Reading a Minibinder Interface, One Substitution at a Time

The starting design is an 83-residue helical minibinder that rests its first two helices against a carbohydrate-binding protein from Paenibacillus.

Target sequence: MTAKSSTSVSLSWTASTDNVGVTGYTITYGASSVNVSGTNTAISGLTPNTSYQFTVTARDAAGNISTGTTINVTTDAGGGGNSQGWAANVSYKANDEVAYGGKTYICRQPHTSLPGWEPPNVPALWQVKQI

Starting binder sequence: SLYALRAKIEDFFFIAPILMDQARSELRAVRNGSAGARRRVKSKNRRVMASPFAQIRRLAKNMPDFREMLARNEARFDRLMAQ

In silico complex, binder last:
Amino acid sequence: MTAKSSTSVSLSWTASTDNVGVTGYTITYGASSVNVSGTNTAISGLTPNTSYQFTVTARDAAGNISTGTTINVTTDAGGGGNSQGWAANVSYKANDEVAYGGKTYICRQPHTSLPGWEPPNVPALWQVKQI
Amino acid sequence: SLYALRAKIEDFFFIAPILMDQARSELRAVRNGSAGARRRVKSKNRRVMASPFAQIRRLAKNMPDFREMLARNEARFDRLMAQ
């Protein structure tokens, strides 16, 4: 099960019957890795509109490492980068991020934008992201 | 598709009352303010609603149910801006 945004992804996986003695899991993606003790985690700090391959491996108390399970996720194209500006006639979801007028805004609720609904004009739809 | 078009129009009708509530709150916040402050609030909210009203009118051209809903929303907004 995967939930995602433009900079994050939530991963989950099934512990197998071969997990006797497992002390943790390592998630590897690119040059980065994260260690967790459960069967789910959230990975943040990702690049928008980017495909990642996550490999989940199990560790036991002796340091043995299982063969990995691979999960492929493409982050959403919102919030950041030079193509994430606000535009009219775009369907936005809650927590989508857009750039407008030198500020970043967070979508407060799902809607399809229309001309005239630029983020500074519609605080009911867009919340300025605080530094 | 016709389904996608109707969904876009329905989304507008879900959002419009929220934006009219925003406009009402902004007008209340400046009711004791300068005439310039009141004019700026009204001008901004006309921009927020006028272009979407025009766009939805075009999209709902052959949809009498949506045309009637639009007319009611336009009338409500006009009353709000008249105060």

From helix 1, the binder's F12, I15 and L19 cover a largely hydrophobic target patch formed by H111, L114, W117, V122 and L125. The binder's K8, D11 and Q22 add hydrogen bonds, while K44, V48, S51 and P52 on helix 2 line the target's loop from L114 to N121.

Every structure and change in binding described here is computed, not measured. Each candidate is built from the incumbent, the best design so far, and compared with it. Substitutions always belong to the binder.

1. Q: Is D11→L + V48→I expected to be affinity-enhancing or affinity-reducing?

A: Expected to be reducing. On helix 1, leucine trades D11's hydrogen bond to the target's T112 backbone for contact with H111. On helix 2, isoleucine keeps valine's contacts, but the binder's K44 loses its bond to the target's N121 backbone. The lost bonds may be the cost, though neither substitution can be singled out.

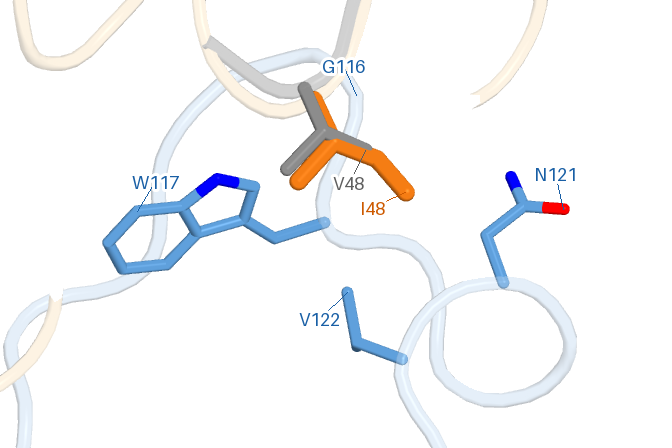
V48→I beside the target's W117, N121 and V122, with the old side chain gray, the new one orange and target residues blue. Throughout, dashed lines are the polar contacts of just the one model drawn; a bond that most other predictions lack is treated as absent in the text.

2. Q: Would N45→Y be considered an affinity-maturing change?

A: No, it is predicted to erode affinity. N45, on helix 2, has no lasting hold on the target, and tyrosine only grazes the target's N121. The binder's I18 gains contact with the target's Q109, but K44 again loses its backbone bond, perhaps disturbed by the bulky ring next door.

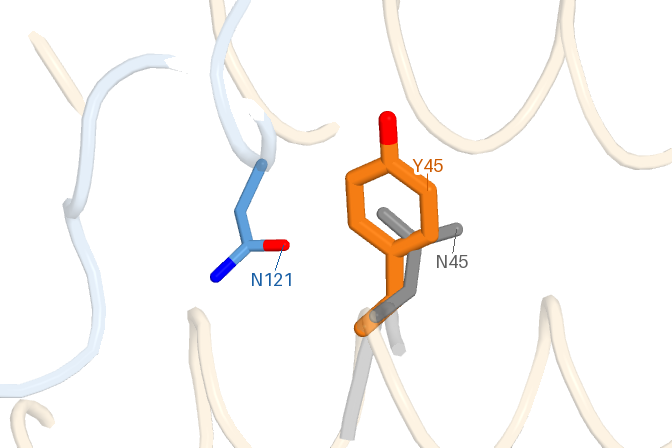
N45→Y with the target's N121.

3. Q: How would you describe the impact of N45→Y + P52→A on binding?

A: Negligible, most likely. Tyrosine behaves as before, and K44's bond is still missing. Further along helix 2, proline touches the target's L114 and W117, whereas alanine keeps only W117. Since N45→Y alone is unfavorable, alanine appears to compensate. The starting design remains the incumbent.

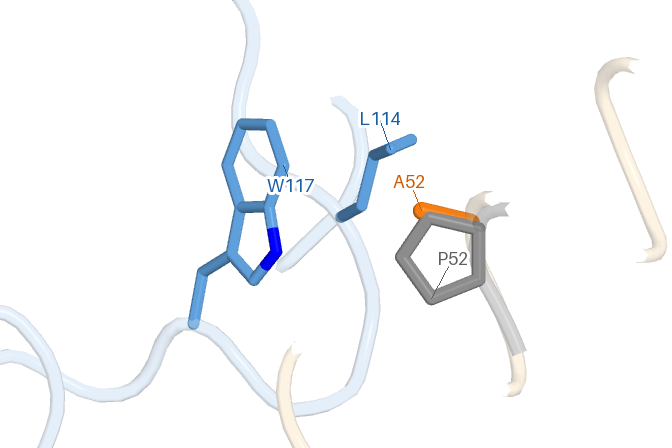
P52→A with the target's L114 and W117.

4. Q: Does the Q22→A variant bind the target less well than the incumbent?

A: Yes, far less well in the prediction, and it cannot be placed reliably on the target. Q22, on helix 1, hydrogen-bonds to the backbone of the target's N121 and A124 and lies against V122, P123 and A124. Alanine has neither the reach nor the amide for this, so it plausibly removes an anchor.

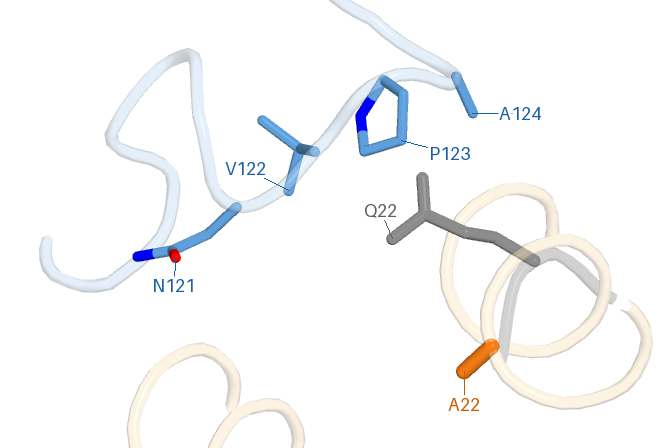
Q22→A overlaid on the earlier pose, with the target's N121, V122, P123 and A124.

5. Q: Assess whether P52→A damages binding to the target.

A: It doesn't; predicted binding improves, and this candidate becomes the incumbent. Alanine only brushes the target's L114 and W117, but the binder's V48 now presses against W117 and its Q55 reaches L114. Removing proline's rigid ring may let helix 2 settle more comfortably against the loop.

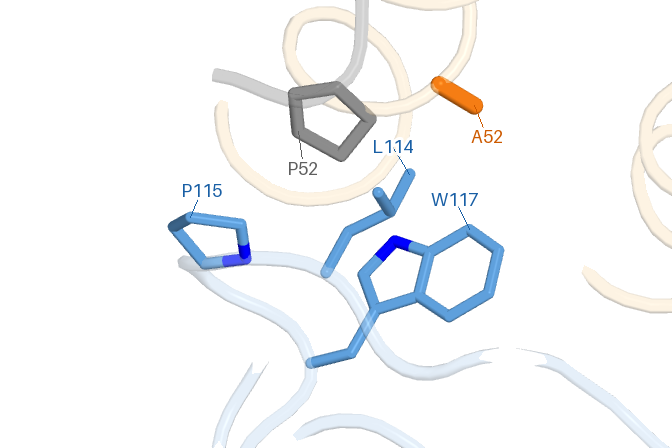
P52→A with the target's L114, P115 and W117.

6. Q: Is K44→R + E68→R expected to strengthen or weaken binding?

A: Expected to weaken it. Arginine at 44 still touches the target's N121 but lacks lysine's hydrogen bond to its backbone. Position 68, on helix 3, stays out of the interface. Despite some gains, including a bond from the binder's D11 to the target's T112, both F12 and Q55 let go of the target's L114.

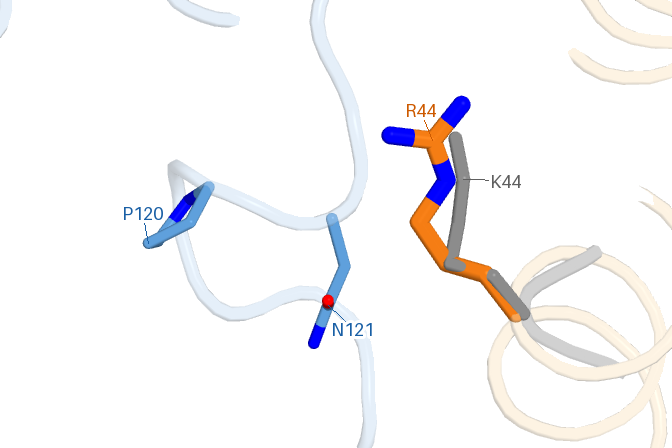
K44→R with the target's P120 and N121.

7. Q: Would K44→R + A75→K count as an affinity-maturing change?

A: No, computed affinity falls. Position 75, also on helix 3, makes no regular target contact with either side chain. The binder's K8 and D11 gain hydrogen bonds, yet the bond from 44 and the same L114 contacts disappear. Suspicion falls on the shared arginine.

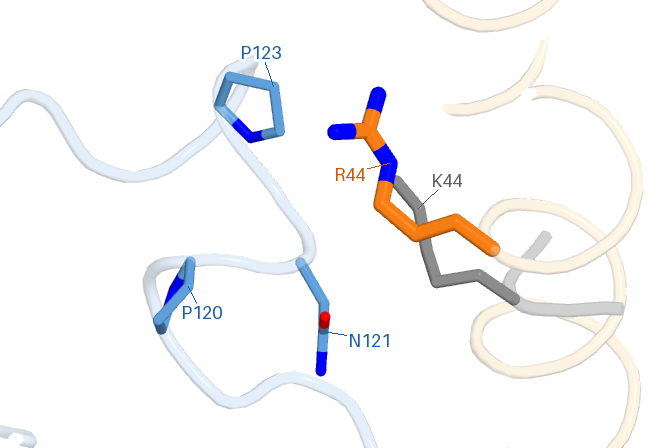
K44→R with the target's P120, N121 and P123.

8. Q: How would you describe the impact of K44→R alone?

A: Negative, most likely. Arginine by itself reproduces those losses, and the binder's Q22 also gives up its bond to the target's N121. The positive charge is preserved, so the difference is probably shape: lysine's compact amine may suit this backbone site better than a broad guanidinium group. The incumbent still carries only P52→A.

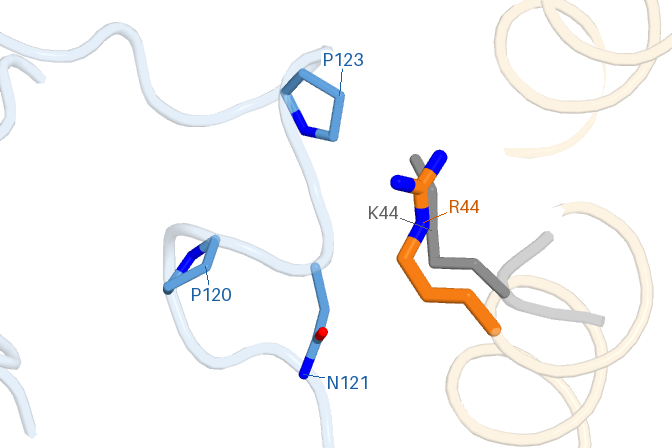
K44→R near the target's P120, N121 and P123.

9. Q: Does the L19→F + V48→I variant bind less well than the incumbent?

A: Yes, the predicted drop is large. Phenylalanine meets the same target residues as leucine, W117, V122 and L125, and isoleucine adds a contact with N121. However, the binder's F12 and I15 come away from W117, and F12 leaves L114 too. The extra bulk may prop helix 1 off the patch, though the two substitutions cannot be separated.

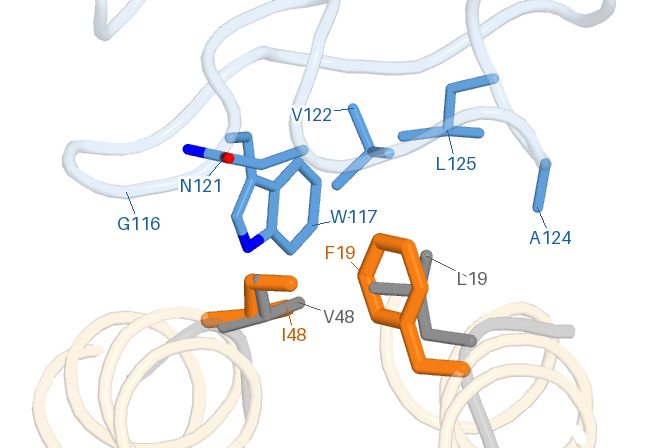
L19→F and V48→I with the target's W117, N121, V122 and L125.

10. Q: Assess whether F12→Y + A54→G damages binding.

A: It doesn't; modelled binding improves, and both substitutions join P52→A in the incumbent. Tyrosine keeps the ring against the target's L114 and W117 and adds a hydrogen bond to the T112 backbone, as its hydroxyl allows. Position 54, on helix 2, holds no target contact before or after. The new bond is an attractive explanation, but glycine may also contribute.

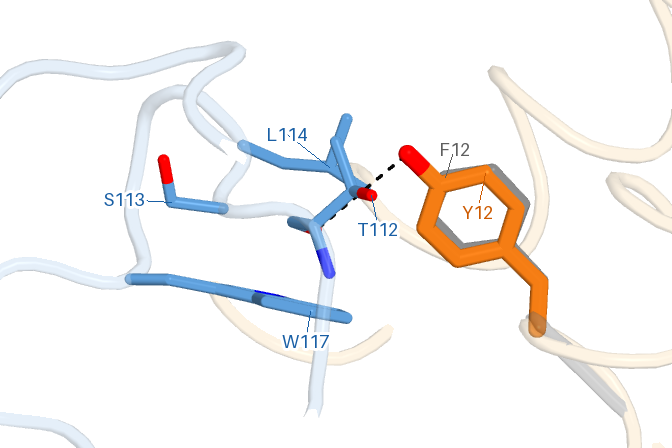
F12→Y with the target's T112, L114 and W117.

11. Q: Is Y12→F + K44→R expected to enhance or reduce affinity?

A: Expected to reduce it sharply. Phenylalanine retains the target's W117 but loses both the T112 bond and the L114 contact, while arginine again lacks the N121 bond. Each helix thus gives up a tie to the target's backbone, which may explain the size of the fall.

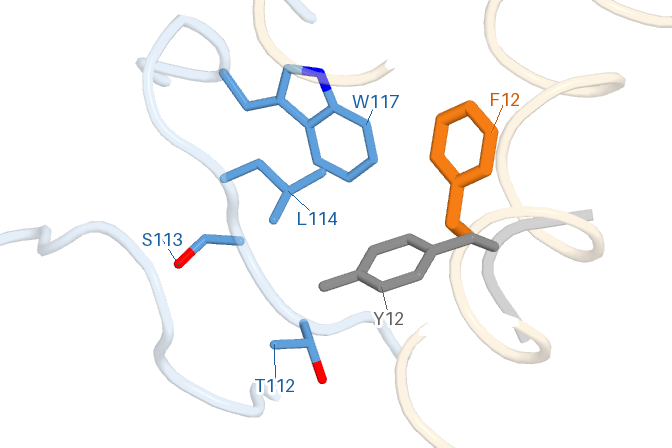
Y12→F with the target's T112, L114 and W117.

12. Q: Would L19→T + K44→H be considered affinity-maturing?

A: No, predicted affinity erodes severely, and no dependable bound arrangement emerges. Threonine is smaller and more polar than the leucine that covers the target's W117, V122 and L125. Histidine is shorter than the lysine that reaches N121. Either change could be responsible.

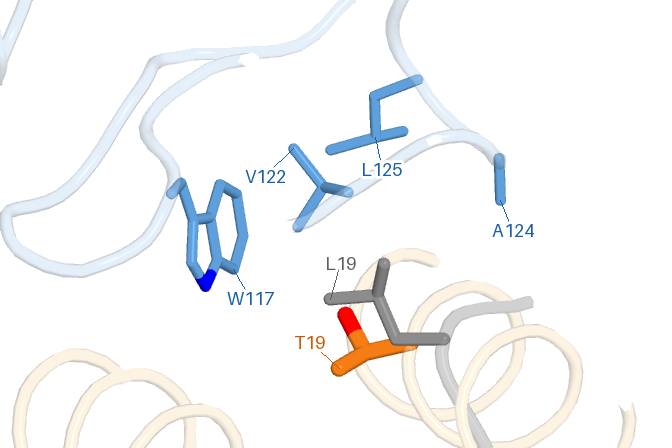
L19→T overlaid on the earlier pose, with the target's W117, V122 and L125.

13. Q: What impact does K44→R + M69→R have on binding?

A: Very little, most likely, so the incumbent stays. Arginine at 44 once more touches the target's N121 without the bond, and the binder's V48 gains contact with N121. Position 69, on helix 3, remains clear of the target. This time no L114 contact is lost. Perhaps Y12 steadies the interface, or R69 compensates indirectly; either way, losing lysine's bond is not always costly.

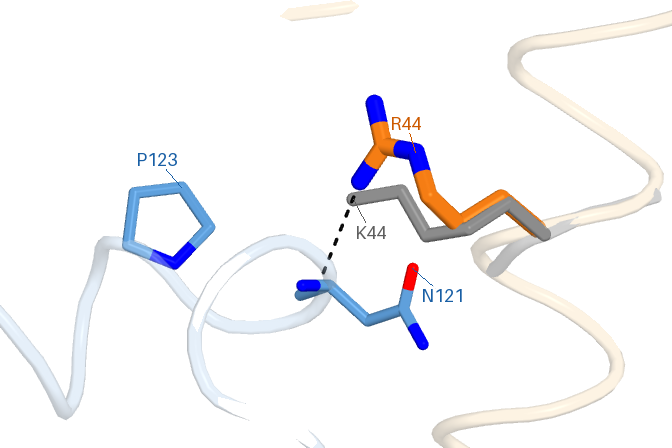
K44→R with the target's N121 and P123.

14. Q: Does the Q55→M variant bind less well than the incumbent?

A: No, it is predicted to bind about as well, and it is not adopted. Glutamine and methionine both lean on the target's L114 from helix 2. Their similar reach seems to matter more than their polarity.

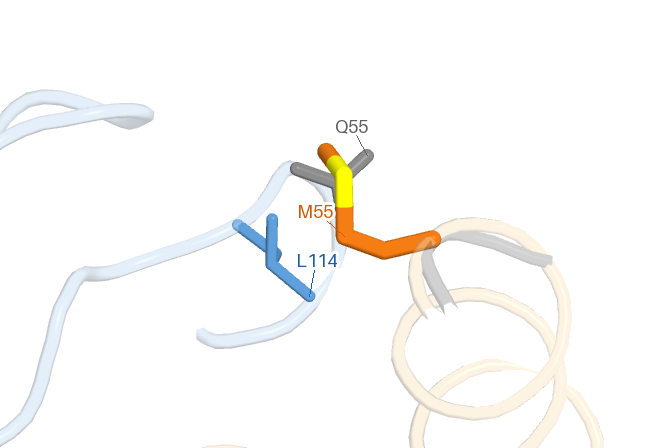
Q55→M with the target's L114.

15. Q: Assess whether A75→K damages binding.

A: It doesn't; computed binding is stable. Neither alanine nor lysine engages the target from helix 3, which fits with K44→R being the liability in candidate 7. The incumbent keeps alanine.

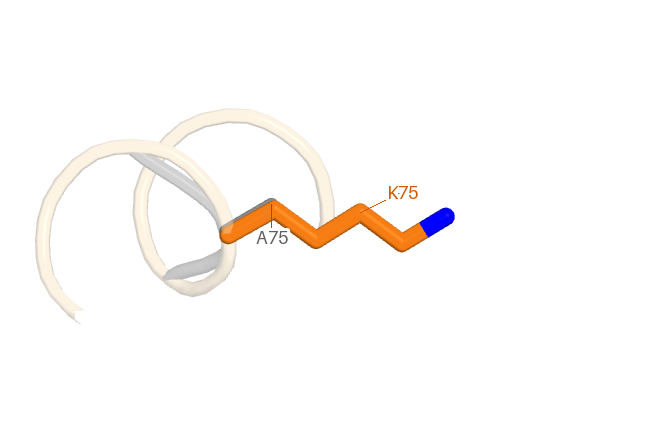
A75→K, with no target residue near enough to be drawn.

16. Q: Is L19→T + Q55→E expected to be affinity-enhancing or affinity-reducing?

A: Expected to be strongly reducing. Threonine loses leucine's hold on the target's W117, V122 and L125, while glutamate keeps the contact with L114. Both candidates containing T19 fare very poorly, which points to lost hydrophobic packing, although glutamate's charge could add to the cost.

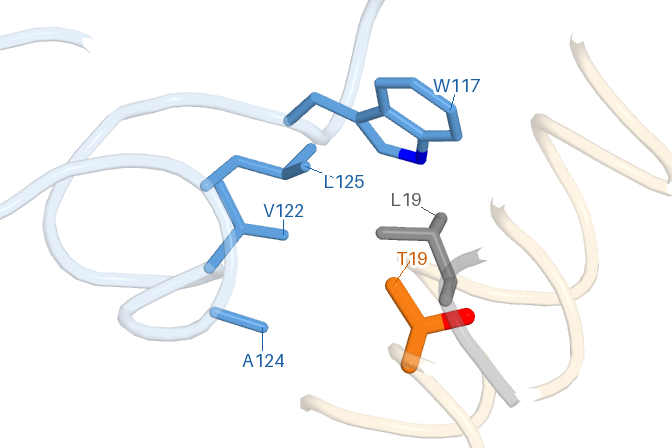
L19→T with the target's W117, V122 and L125.

17. Q: Would S51→Q + A52→L mature affinity?

A: No, predicted affinity stays flat, and neither substitution is kept. Glutamine exchanges serine's hydrogen bond to the target's P115 backbone for contacts with L114 and P115, and leucine sits more firmly against W117 than alanine does. The added packing may simply balance the lost bond.

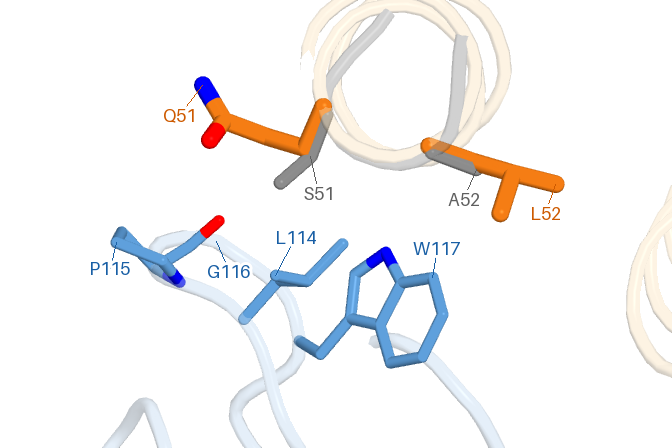
S51→Q and A52→L with the target's L114, P115 and W117.

The best design overall is candidate 10, which carries F12→Y + P52→A + A54→G. It is predicted to bind far better than the starting design, and its interface is modelled with confidence.

Final binder sequence: SLYALRAKIEDYFFIAPILMDQARSELRAVRNGSAGARRRVKSKNRRVMASAFGQIRRLAKNMPDFREMLARNEARFDRLMAQ

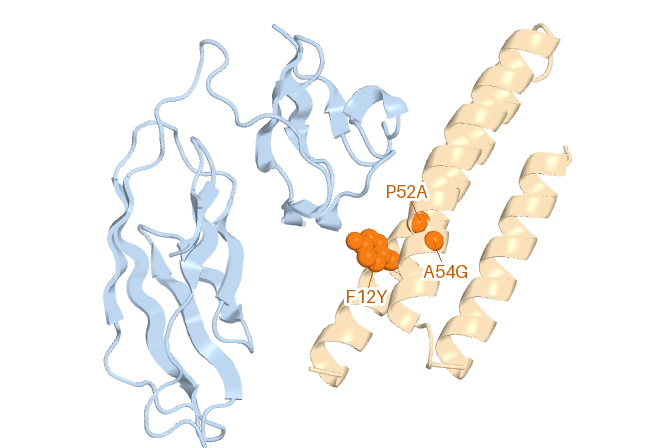
The whole final complex, with the target pale blue, the binder pale orange and side chains that differ from the start as orange spheres.

The predictions favor a binder that covers the hydrophobic patch around the target's W117 and hydrogen-bonds to the backbone bordering it. On helix 1, that means tyrosine at 12, lying against L114 and W117 while bonding to T112, with I15 and L19 supplying aliphatic packing. Glutamine at 22 is favored for reaching P123 and A124, although its initial hydrogen bonds do not persist in the final model.

On helix 2, the predictions favor lysine at 44 for the target's N121 backbone, valine at 48 against W117 and V122, and alanine over proline at 52. S51 bonds to the target's P115 but is replaceable in the one pairing tried, and 55 accepts glutamine or methionine against L114. They argue against alanine at 22, tyrosine at 45 and, in most settings, arginine at 44. Threonine or phenylalanine at 19, leucine at 11 and isoleucine at 48 also look risky, though each appears only alongside another substitution.